# Mutating a minibinder against a Beijerinckia response regulator

This site posed a mixed chemical problem: a binder had to cover a helix bearing exposed hydrophobic side chains while accommodating the charges and loop backbone around it. The target was a response regulator transcription factor from Beijerinckia sp. L45, possibly a single domain of it.

Target sequence: MVSVVLVEDDKAVREALRFSLAIEGFDILAYDSAEAFLRDDHALLSQCLVVDQQMPGMTGIDLVAALRKRECLIPSILITTWPRQALRMRAFQAGCRAILEKPLKGNVLSDCIHAAIREARSRPA

Starting 94-residue minibinder: GDREIAEAIRAFIEFRKENGLDPRSAFRNDEARRKHAKRIKRQMEKLADRHGSEFKRLDPRDRELVAEVILHFLEKAGIDPESFLEKLERAVRR

Computed backbone of the complex, before any changes:
């Protein structure tokens, strides 16, 4: 069973993403802010993070950077619209495994989650 | 998983009750969109047999409105409705 954290501030978007991931078989812990996620120690044990870039307060990239400063290496996937090259560079420098552009088509998100988890397992803890 | 599906269904029902969302005010109305909404409704009815008894307590019109809310949220989230429906239909058959 694959456990995933979802961080998204818009309730409608959060519930739609939660539903989409749940029907693909993932176990989801959903948060309405990066700060709420960071306060929950149990969520840090999840196998993958899916985070929206566009959030008030901490952005998705800010969250990943904060996790890396805490030595948390959870595989992290950024979802965004209009990812320009500068944003892609910032995301990878902060530690994002992948960036997915909306609209999310086909199996792109689930494939990315599985790939990120597989890659993380190939690195010694 | 099953718990997350049931929680999501409940959240959509509550959102519709609280906000009175009118899909027509949010979107252009066309045949493809109406077809997607009907497919979502059908699959939600099948899921209600396994995951969400609250959905079964809704009258038929409210069930239809919840399906329209789901479609609205998928579009807002940037999830391709056709891709989502193919996955949903597969998941219901499991």

In the starting model, binder helices surrounded target Phe19 and Ile23, and salt bridges reached target Asp10, Lys11, Arg18 and Glu24. All structures and binding effects were computed and would need experiments to confirm them. Each mutant was made from, and compared with, the best binder so far, called the parent.

1. Phe73Leu + Leu74Tyr + Lys76Arg + Ala91Ser changed helices 4 and 5. Phe73 had touched target Ala12, Lys76 had paired with target Asp10, and Leu74 and Ala91 had grazed target Ala16 and Ile23, respectively. The mutant was predicted to bind much more weakly. Tyr74 hydrogen-bonded to the target helix backbone, but binder Gly1 and Glu7 lost their polar contacts, suggesting that the added bulk displaced helix 1.

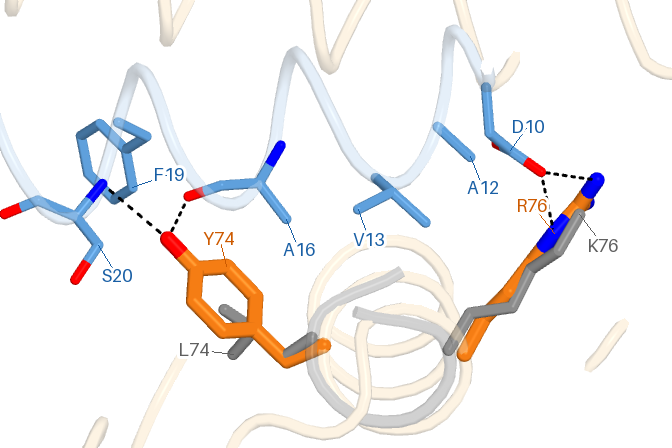
Leu74Tyr and Lys76Arg near target Asp10, Ala16 and Phe19, with old side chains gray, new ones orange and target residues blue. Here and below, any dashes link polar atoms that lie close in one sampled model; the text goes by what most predictions agree on, which may be fewer bonds.

2. In Gly1His + Ala11Asn + Phe84Lys, the old residues had supplied a backbone hydrogen bond to target Phe26, packing on target Glu15, and cover for target Phe19, Ser20 and Ile23, respectively. Much weaker binding was predicted. Lys84 paired with target Glu24 but left Phe19, and His1 lost the backbone bond. A salt bridge probably compensated poorly for aromatic packing.

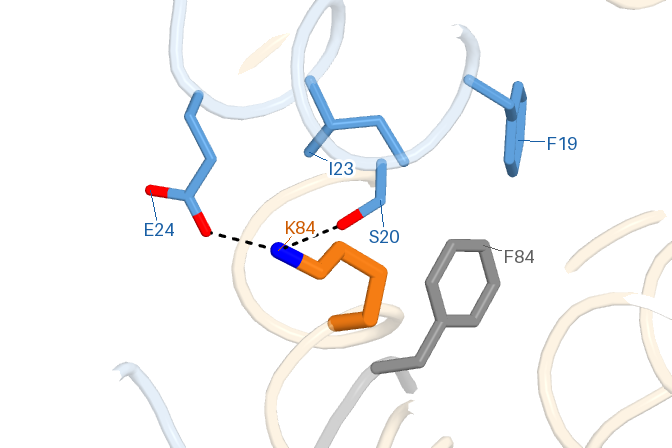
Phe84Lys beside target Phe19, Ser20, Ile23 and Glu24.

3. Glu4Ala + Ile70Asp + Ala77Phe + Leu88Tyr replaced Glu4, which lay against target Asp27 and Ile28, and residues touching target Phe19, Val13 and Ile23, respectively. This mutant was predicted to bind far more weakly and had no reliable docked structure. Burying a carboxylate beside Phe19 may have been costly, as may crowding from the larger rings.

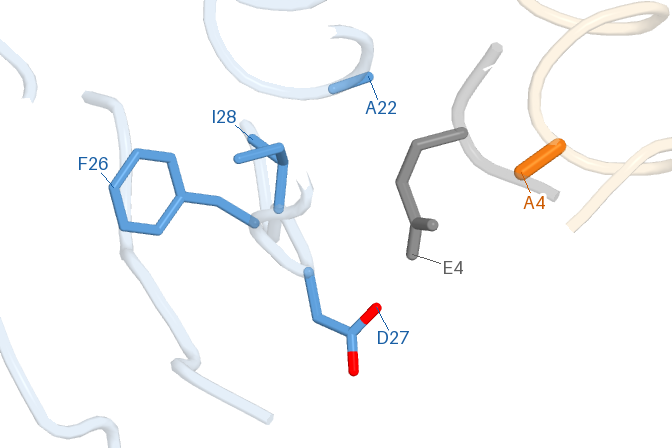
Glu4Ala overlaid on the parent's pose, near target Asp27 and Ile28.

4. Glu4Pro + Glu7Met + Phe15Tyr + Ala77Gly altered Glu4 again, the Glu7 salt bridge to target Arg18, the noncontacting Phe15, and Ala77 on target Val13. Predicted binding was weaker. Pro4, Met7 and Gly77 only brushed the target, and binder Gly1 lost its backbone bond. Proline and glycine may also have destabilized their helices.

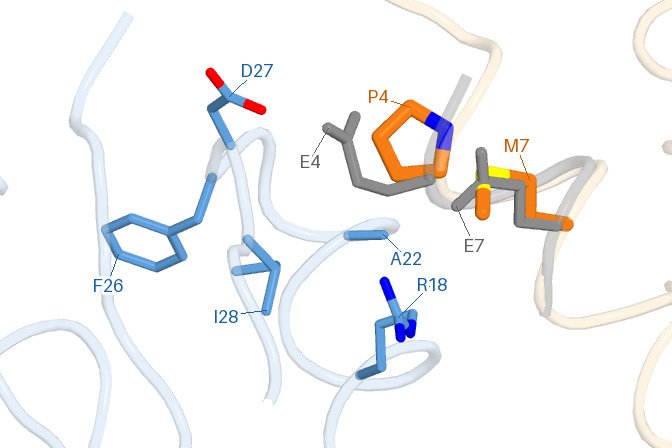
Glu4Pro and Glu7Met near target Arg18, Ala22 and Asp27.

5. Glu7Gln + Ala11Tyr + Lys87Thr changed residues touching target Arg18, Glu15 and Glu24, respectively; Lys87 had also bonded to the target Gly106 backbone. Predicted binding was essentially unchanged, and the parent was retained. Tyr11 spread over target Lys11, Ala12 and Glu15, while Thr87 touched target Ile23 and Glu24. This packing perhaps offset the lost salt bridges.

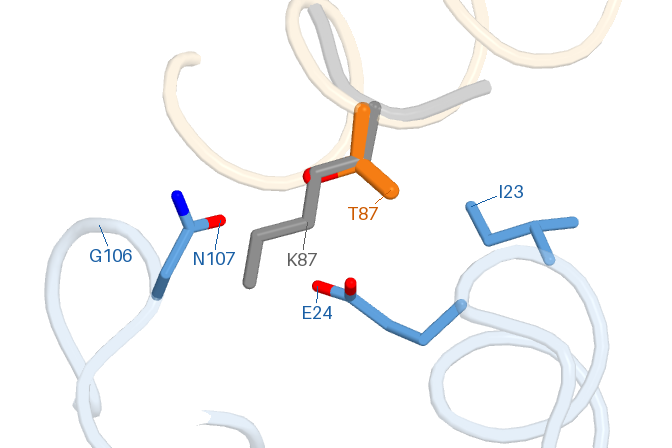
Lys87Thr beside target Ile23, Glu24 and Gly106.

6. Gly1Ser + Asn19Tyr + Glu89Ala combined the terminal residue, bonded to the target Phe26 backbone, with positions lacking stable contacts. The mutant was predicted to bind more tightly and became the parent. Ser1 kept that bond and added one to target Asp27, plausibly securing the terminus. Tyr19 and Ala89 stayed off the interface, although indirect contributions remained possible.

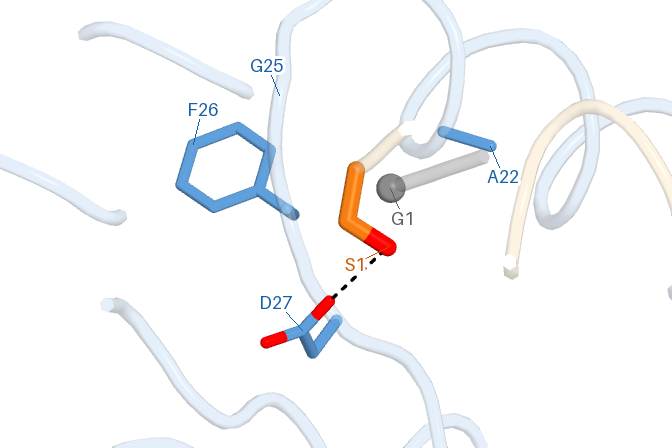
Gly1Ser beside target Phe26 and Asp27.

7. Glu4Arg + Gly78Leu + Asp80Arg + Arg94Leu affected both ends and a loop. Glu4 had touched target Ala22, Asp27 and Ile28; Gly78 had bonded to the target Leu104 backbone, which Asp80 lay near; and Arg94 had bonded to the target Ile23 backbone. Binding was predicted to be much weaker, with no dependable pose. Leucine may have disfavored a loop conformation accessible to glycine.

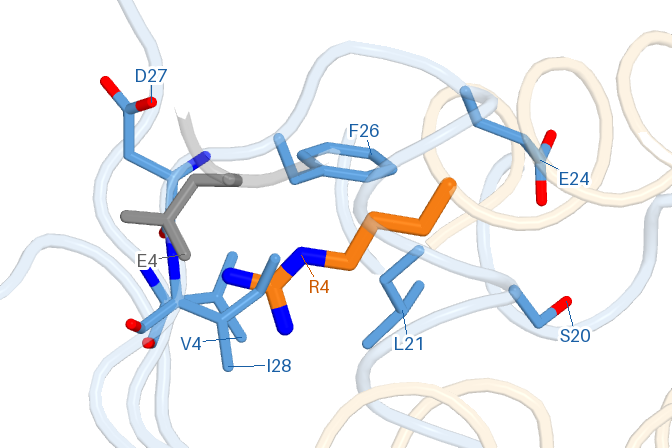
Glu4Arg superimposed on the parent's pose, near target Phe26, Asp27 and Ile28.

8. Ser1Gly + Pro23Val + His51Tyr + Leu65Lys removed the hydroxyl bonded to target Asp27 and changed three noncontacting residues. The prediction was for much weaker binding. Gly1 kept its backbone bond, but binder Glu18 lost its salt bridge to target Lys11. The contacts did not explain so large a drop; the binder's fold may have suffered.

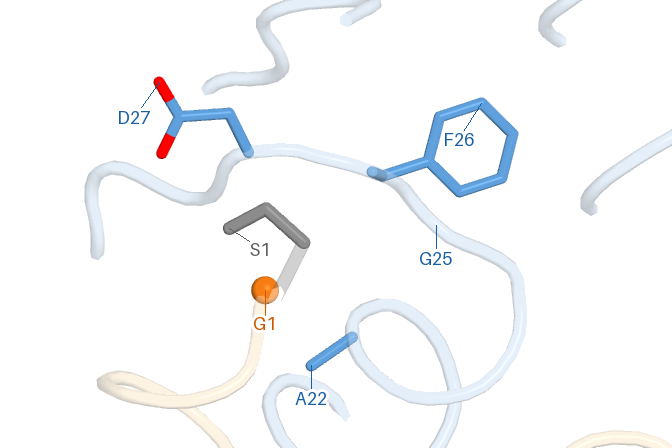
Ser1Gly near target Gly25, Phe26 and Asp27.

9. Ser1Gly + Tyr19Asn + Lys38Arg reversed two earlier mutations and changed helix 2. Only Ser1 had steadily contacted the target, at Phe26 and Asp27. This mutant was predicted to bind more weakly. The bonds to target Asp27 and Lys11 again disappeared, consistent with a role for Ser1 without separating it from Tyr19.

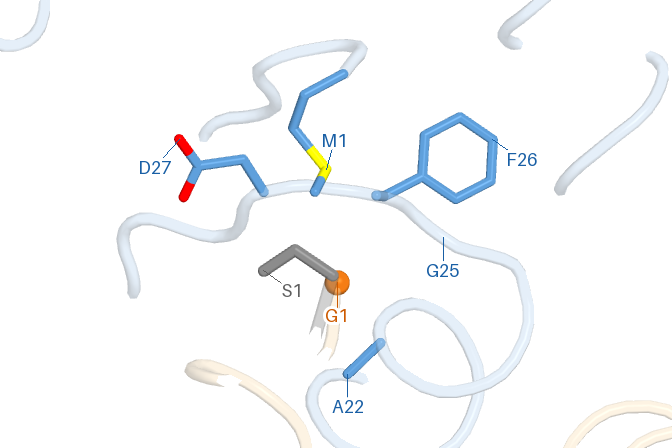
Ser1Gly beside target Met1, Phe26 and Asp27.

10. Ser1Thr + Lys76Tyr + Ser83Leu replaced the same terminal serine, a lysine on target Ala12, and a serine bonded to the target Gly106 backbone. Predicted binding weakened sharply. Tyr76 hydrogen-bonded to target Asp10, but Thr1 and Leu83 lost the serines' bonds, and binder Lys87 and Arg94 lost theirs to target backbone. The bulkier replacements apparently fitted these polar edges poorly.

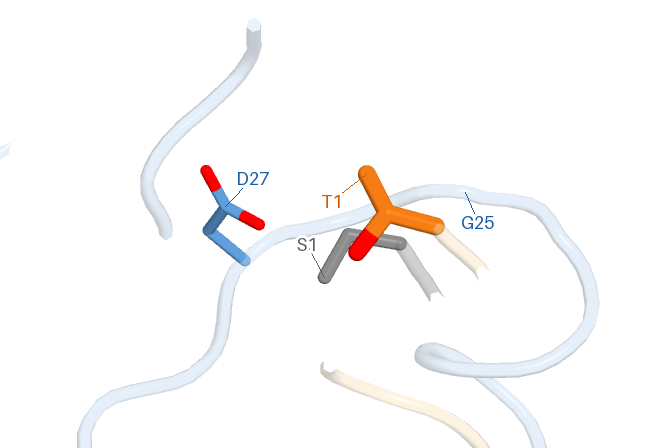
Ser1Thr near target Gly25 and Asp27.

11. In Glu4Asp + Ala8Ser + Phe73Thr + Lys87Arg, Glu4 had touched target Ala22, Asp27 and Ile28; Ala8, target Phe19; Phe73, target Ala12 and Glu15; and Lys87, target Ile23, Glu24 and Gly106. Tighter binding was predicted, making this the new parent. Asp4 gained a salt bridge to target Arg18 and a bond to the target Ile28 backbone. Arg87 kept the Glu24 pairing and bonded to target Ser20, while Ser8 and Thr73 stayed on Phe19 and Ala12. Better polar geometry was the likely reason, though no mutation was isolated.

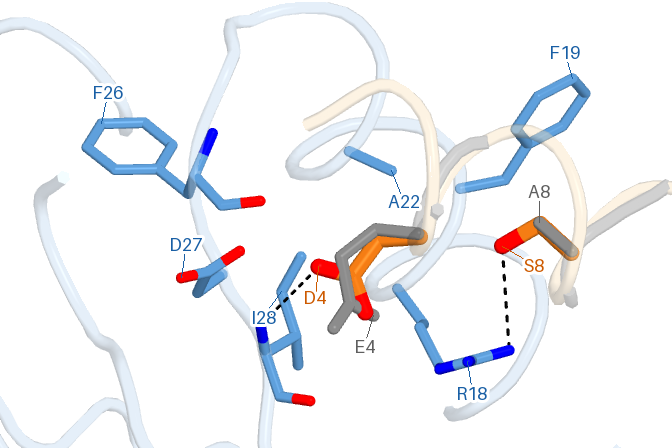
Glu4Asp and Ala8Ser near target Arg18, Phe19 and Ile28.

12. Asp4Ile + Leu47Tyr + Leu74Tyr replaced the aspartate paired with target Arg18, a leucine on target Phe19, and another grazing target Ala16. The mutant was predicted to bind much more weakly, and its placement was uncertain. Isoleucine could not supply the aspartate's bonds, and the tyrosines probably crowded the interface.

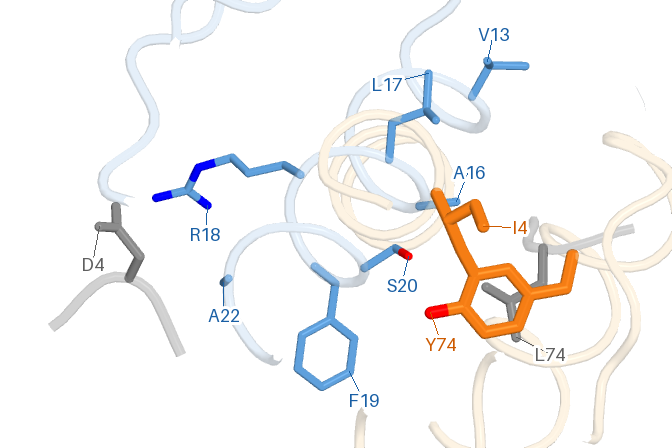
Asp4Ile and Leu74Tyr overlaid on the parent's pose, near target Ala16, Arg18 and Phe19.

13. Asp4Met + Ser8Trp + Phe12Val changed that aspartate and residues packed against target Phe19, with Phe12 also touching target Glu15. A large loss of binding was predicted. Trp8 reached target Glu15, Arg18 and Phe19, but Val12 lost contact, and binder Ser1, Met4 and Glu7 were left without the parent's backbone bonds or salt bridges. The indole may have wedged helix 1 away.

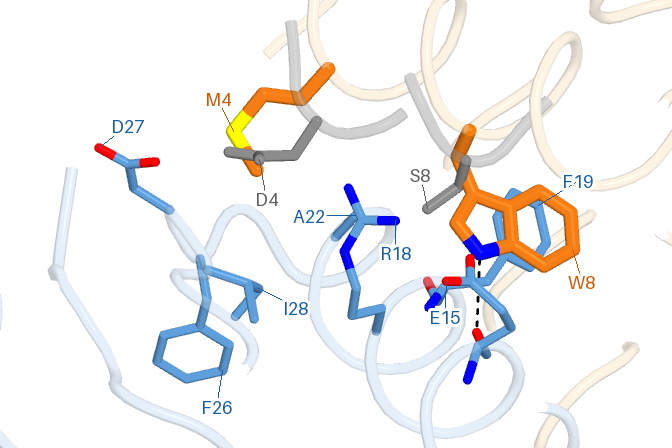
Asp4Met and Ser8Trp near target Glu15, Arg18, Phe19 and Asp27.

14. Pro23Ala + Thr73Phe + Glu75Asp changed Thr73, on target Ala12, and two noncontacting residues. The mutant was predicted to bind about as tightly as the parent, which was kept. Phe73 regained target Glu15, while binder Asp4 and Lys76 lost salt bridges. Position 73 thus appeared to tolerate either residue.

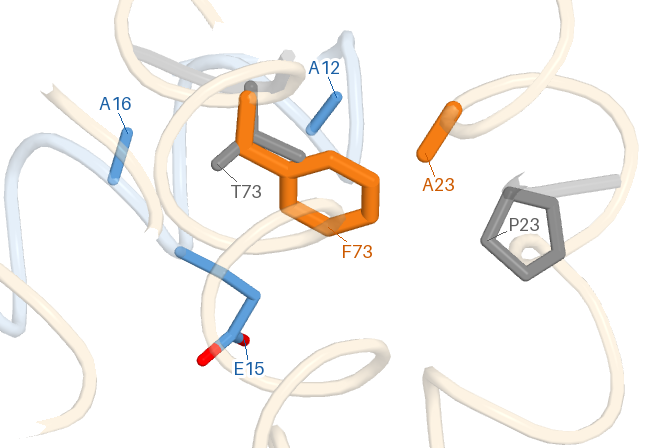
Thr73Phe and Pro23Ala, with target Ala12, Glu15 and Ala16.

15. Asp4Glu + Ile5Ala + Gln43Leu + Arg87Lys altered Asp4 at target Arg18, Ile5 on target Ala22 and Ile23, the noncontacting Gln43, and Arg87 at target Ser20 and Glu24. Weaker binding was predicted. Glu4 missed Arg18, Lys87 exchanged Ser20 for target Gly106, and Ala5 made only slight contact. Side-chain shape seemed to matter even with charge conserved, although lost Ile5 packing could also explain the result.

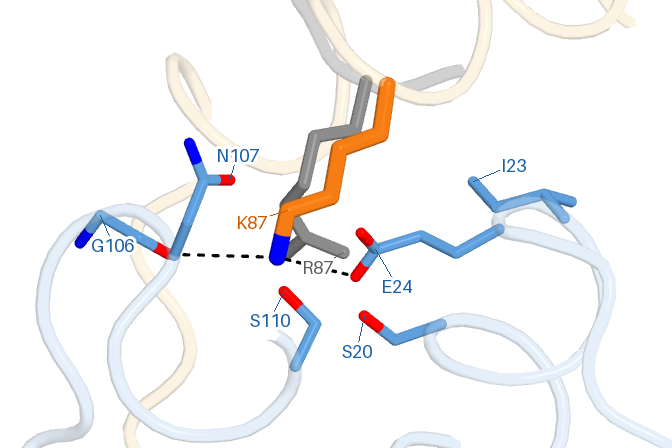
Arg87Lys near target Ser20, Glu24 and Gly106.

16. Ala11Arg + Phe15Gln + Ser83Gln replaced an alanine grazing target Glu15, a ring on target Lys11 and Ala12, and a serine brushing target Lys105 and Gly106. This mutant was predicted to bind more weakly. Gln83 bonded to the Gly106 backbone, and Gln15 left Ala12. Arg11 paired with Glu15 but approached target Arg18, possibly explaining why binder Asp4 and Glu7 lost their salt bridges there.

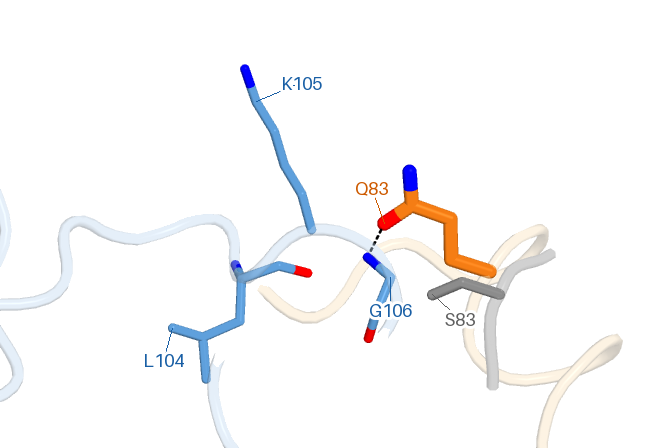
Ser83Gln beside target Leu104, Lys105 and Gly106.

17. Glu7Lys + Phe15Lys + Glu18Gln + Ala77Gln changed the glutamates paired with target Arg18 and Lys11, the ring on target Lys11 and Ala12, and the alanine on target Val13. Predicted binding fell steeply, and no trustworthy pose emerged. The lysines probably faced repulsion from those basic residues, and glutamine may have been too large beside Val13.

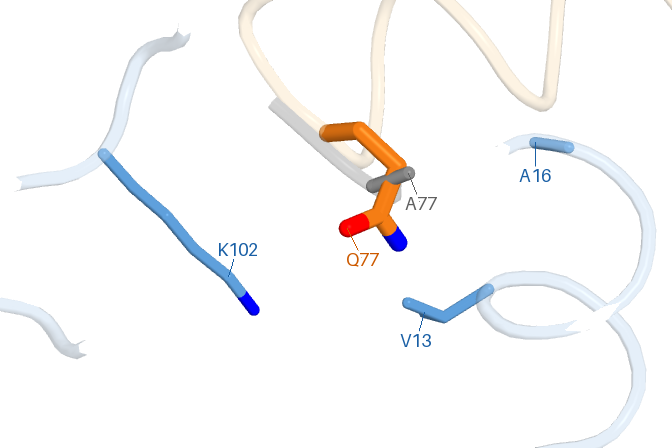
Ala77Gln superimposed on the parent's pose, near target Val13, Ala16 and Lys102.

The best design was mutant 11, carrying Gly1Ser + Glu4Asp + Ala8Ser + Asn19Tyr + Phe73Thr + Lys87Arg + Glu89Ala. It had a confidently modelled interface and was predicted to bind more tightly than the starting binder.

Final sequence: SDRDIAESIRAFIEFRKEYGLDPRSAFRNDEARRKHAKRIKRQMEKLADRHGSEFKRLDPRDRELVAEVILHTLEKAGIDPESFLERLARAVRR

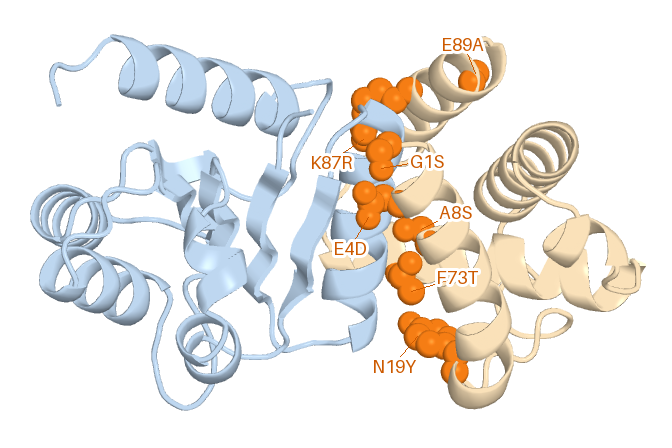
The final complex, with the target pale blue, the binder pale orange and side chains differing from the start as orange spheres.

Because mutations came in groups, preferences at single positions remained inferences. The predictions favored hydrophobic cover for target Phe19 and Ile23 from binder Ile5, Phe12, Met44, Leu47, Phe84 and Leu88, with small residues at binder positions 8 and 77 and Gly78 against the target Leu104 backbone. At the rim, they favored binder Ser1 for target Phe26 and Asp27, acidic Asp4 and Glu7 for target Arg18, Glu18 for target Lys11, and Arg87 for target Ser20 and Glu24. They disfavored bulky replacements at binder positions 8, 74 and 77, charges in the patch around target Phe19, and positive side chains near target Lys11 and Arg18.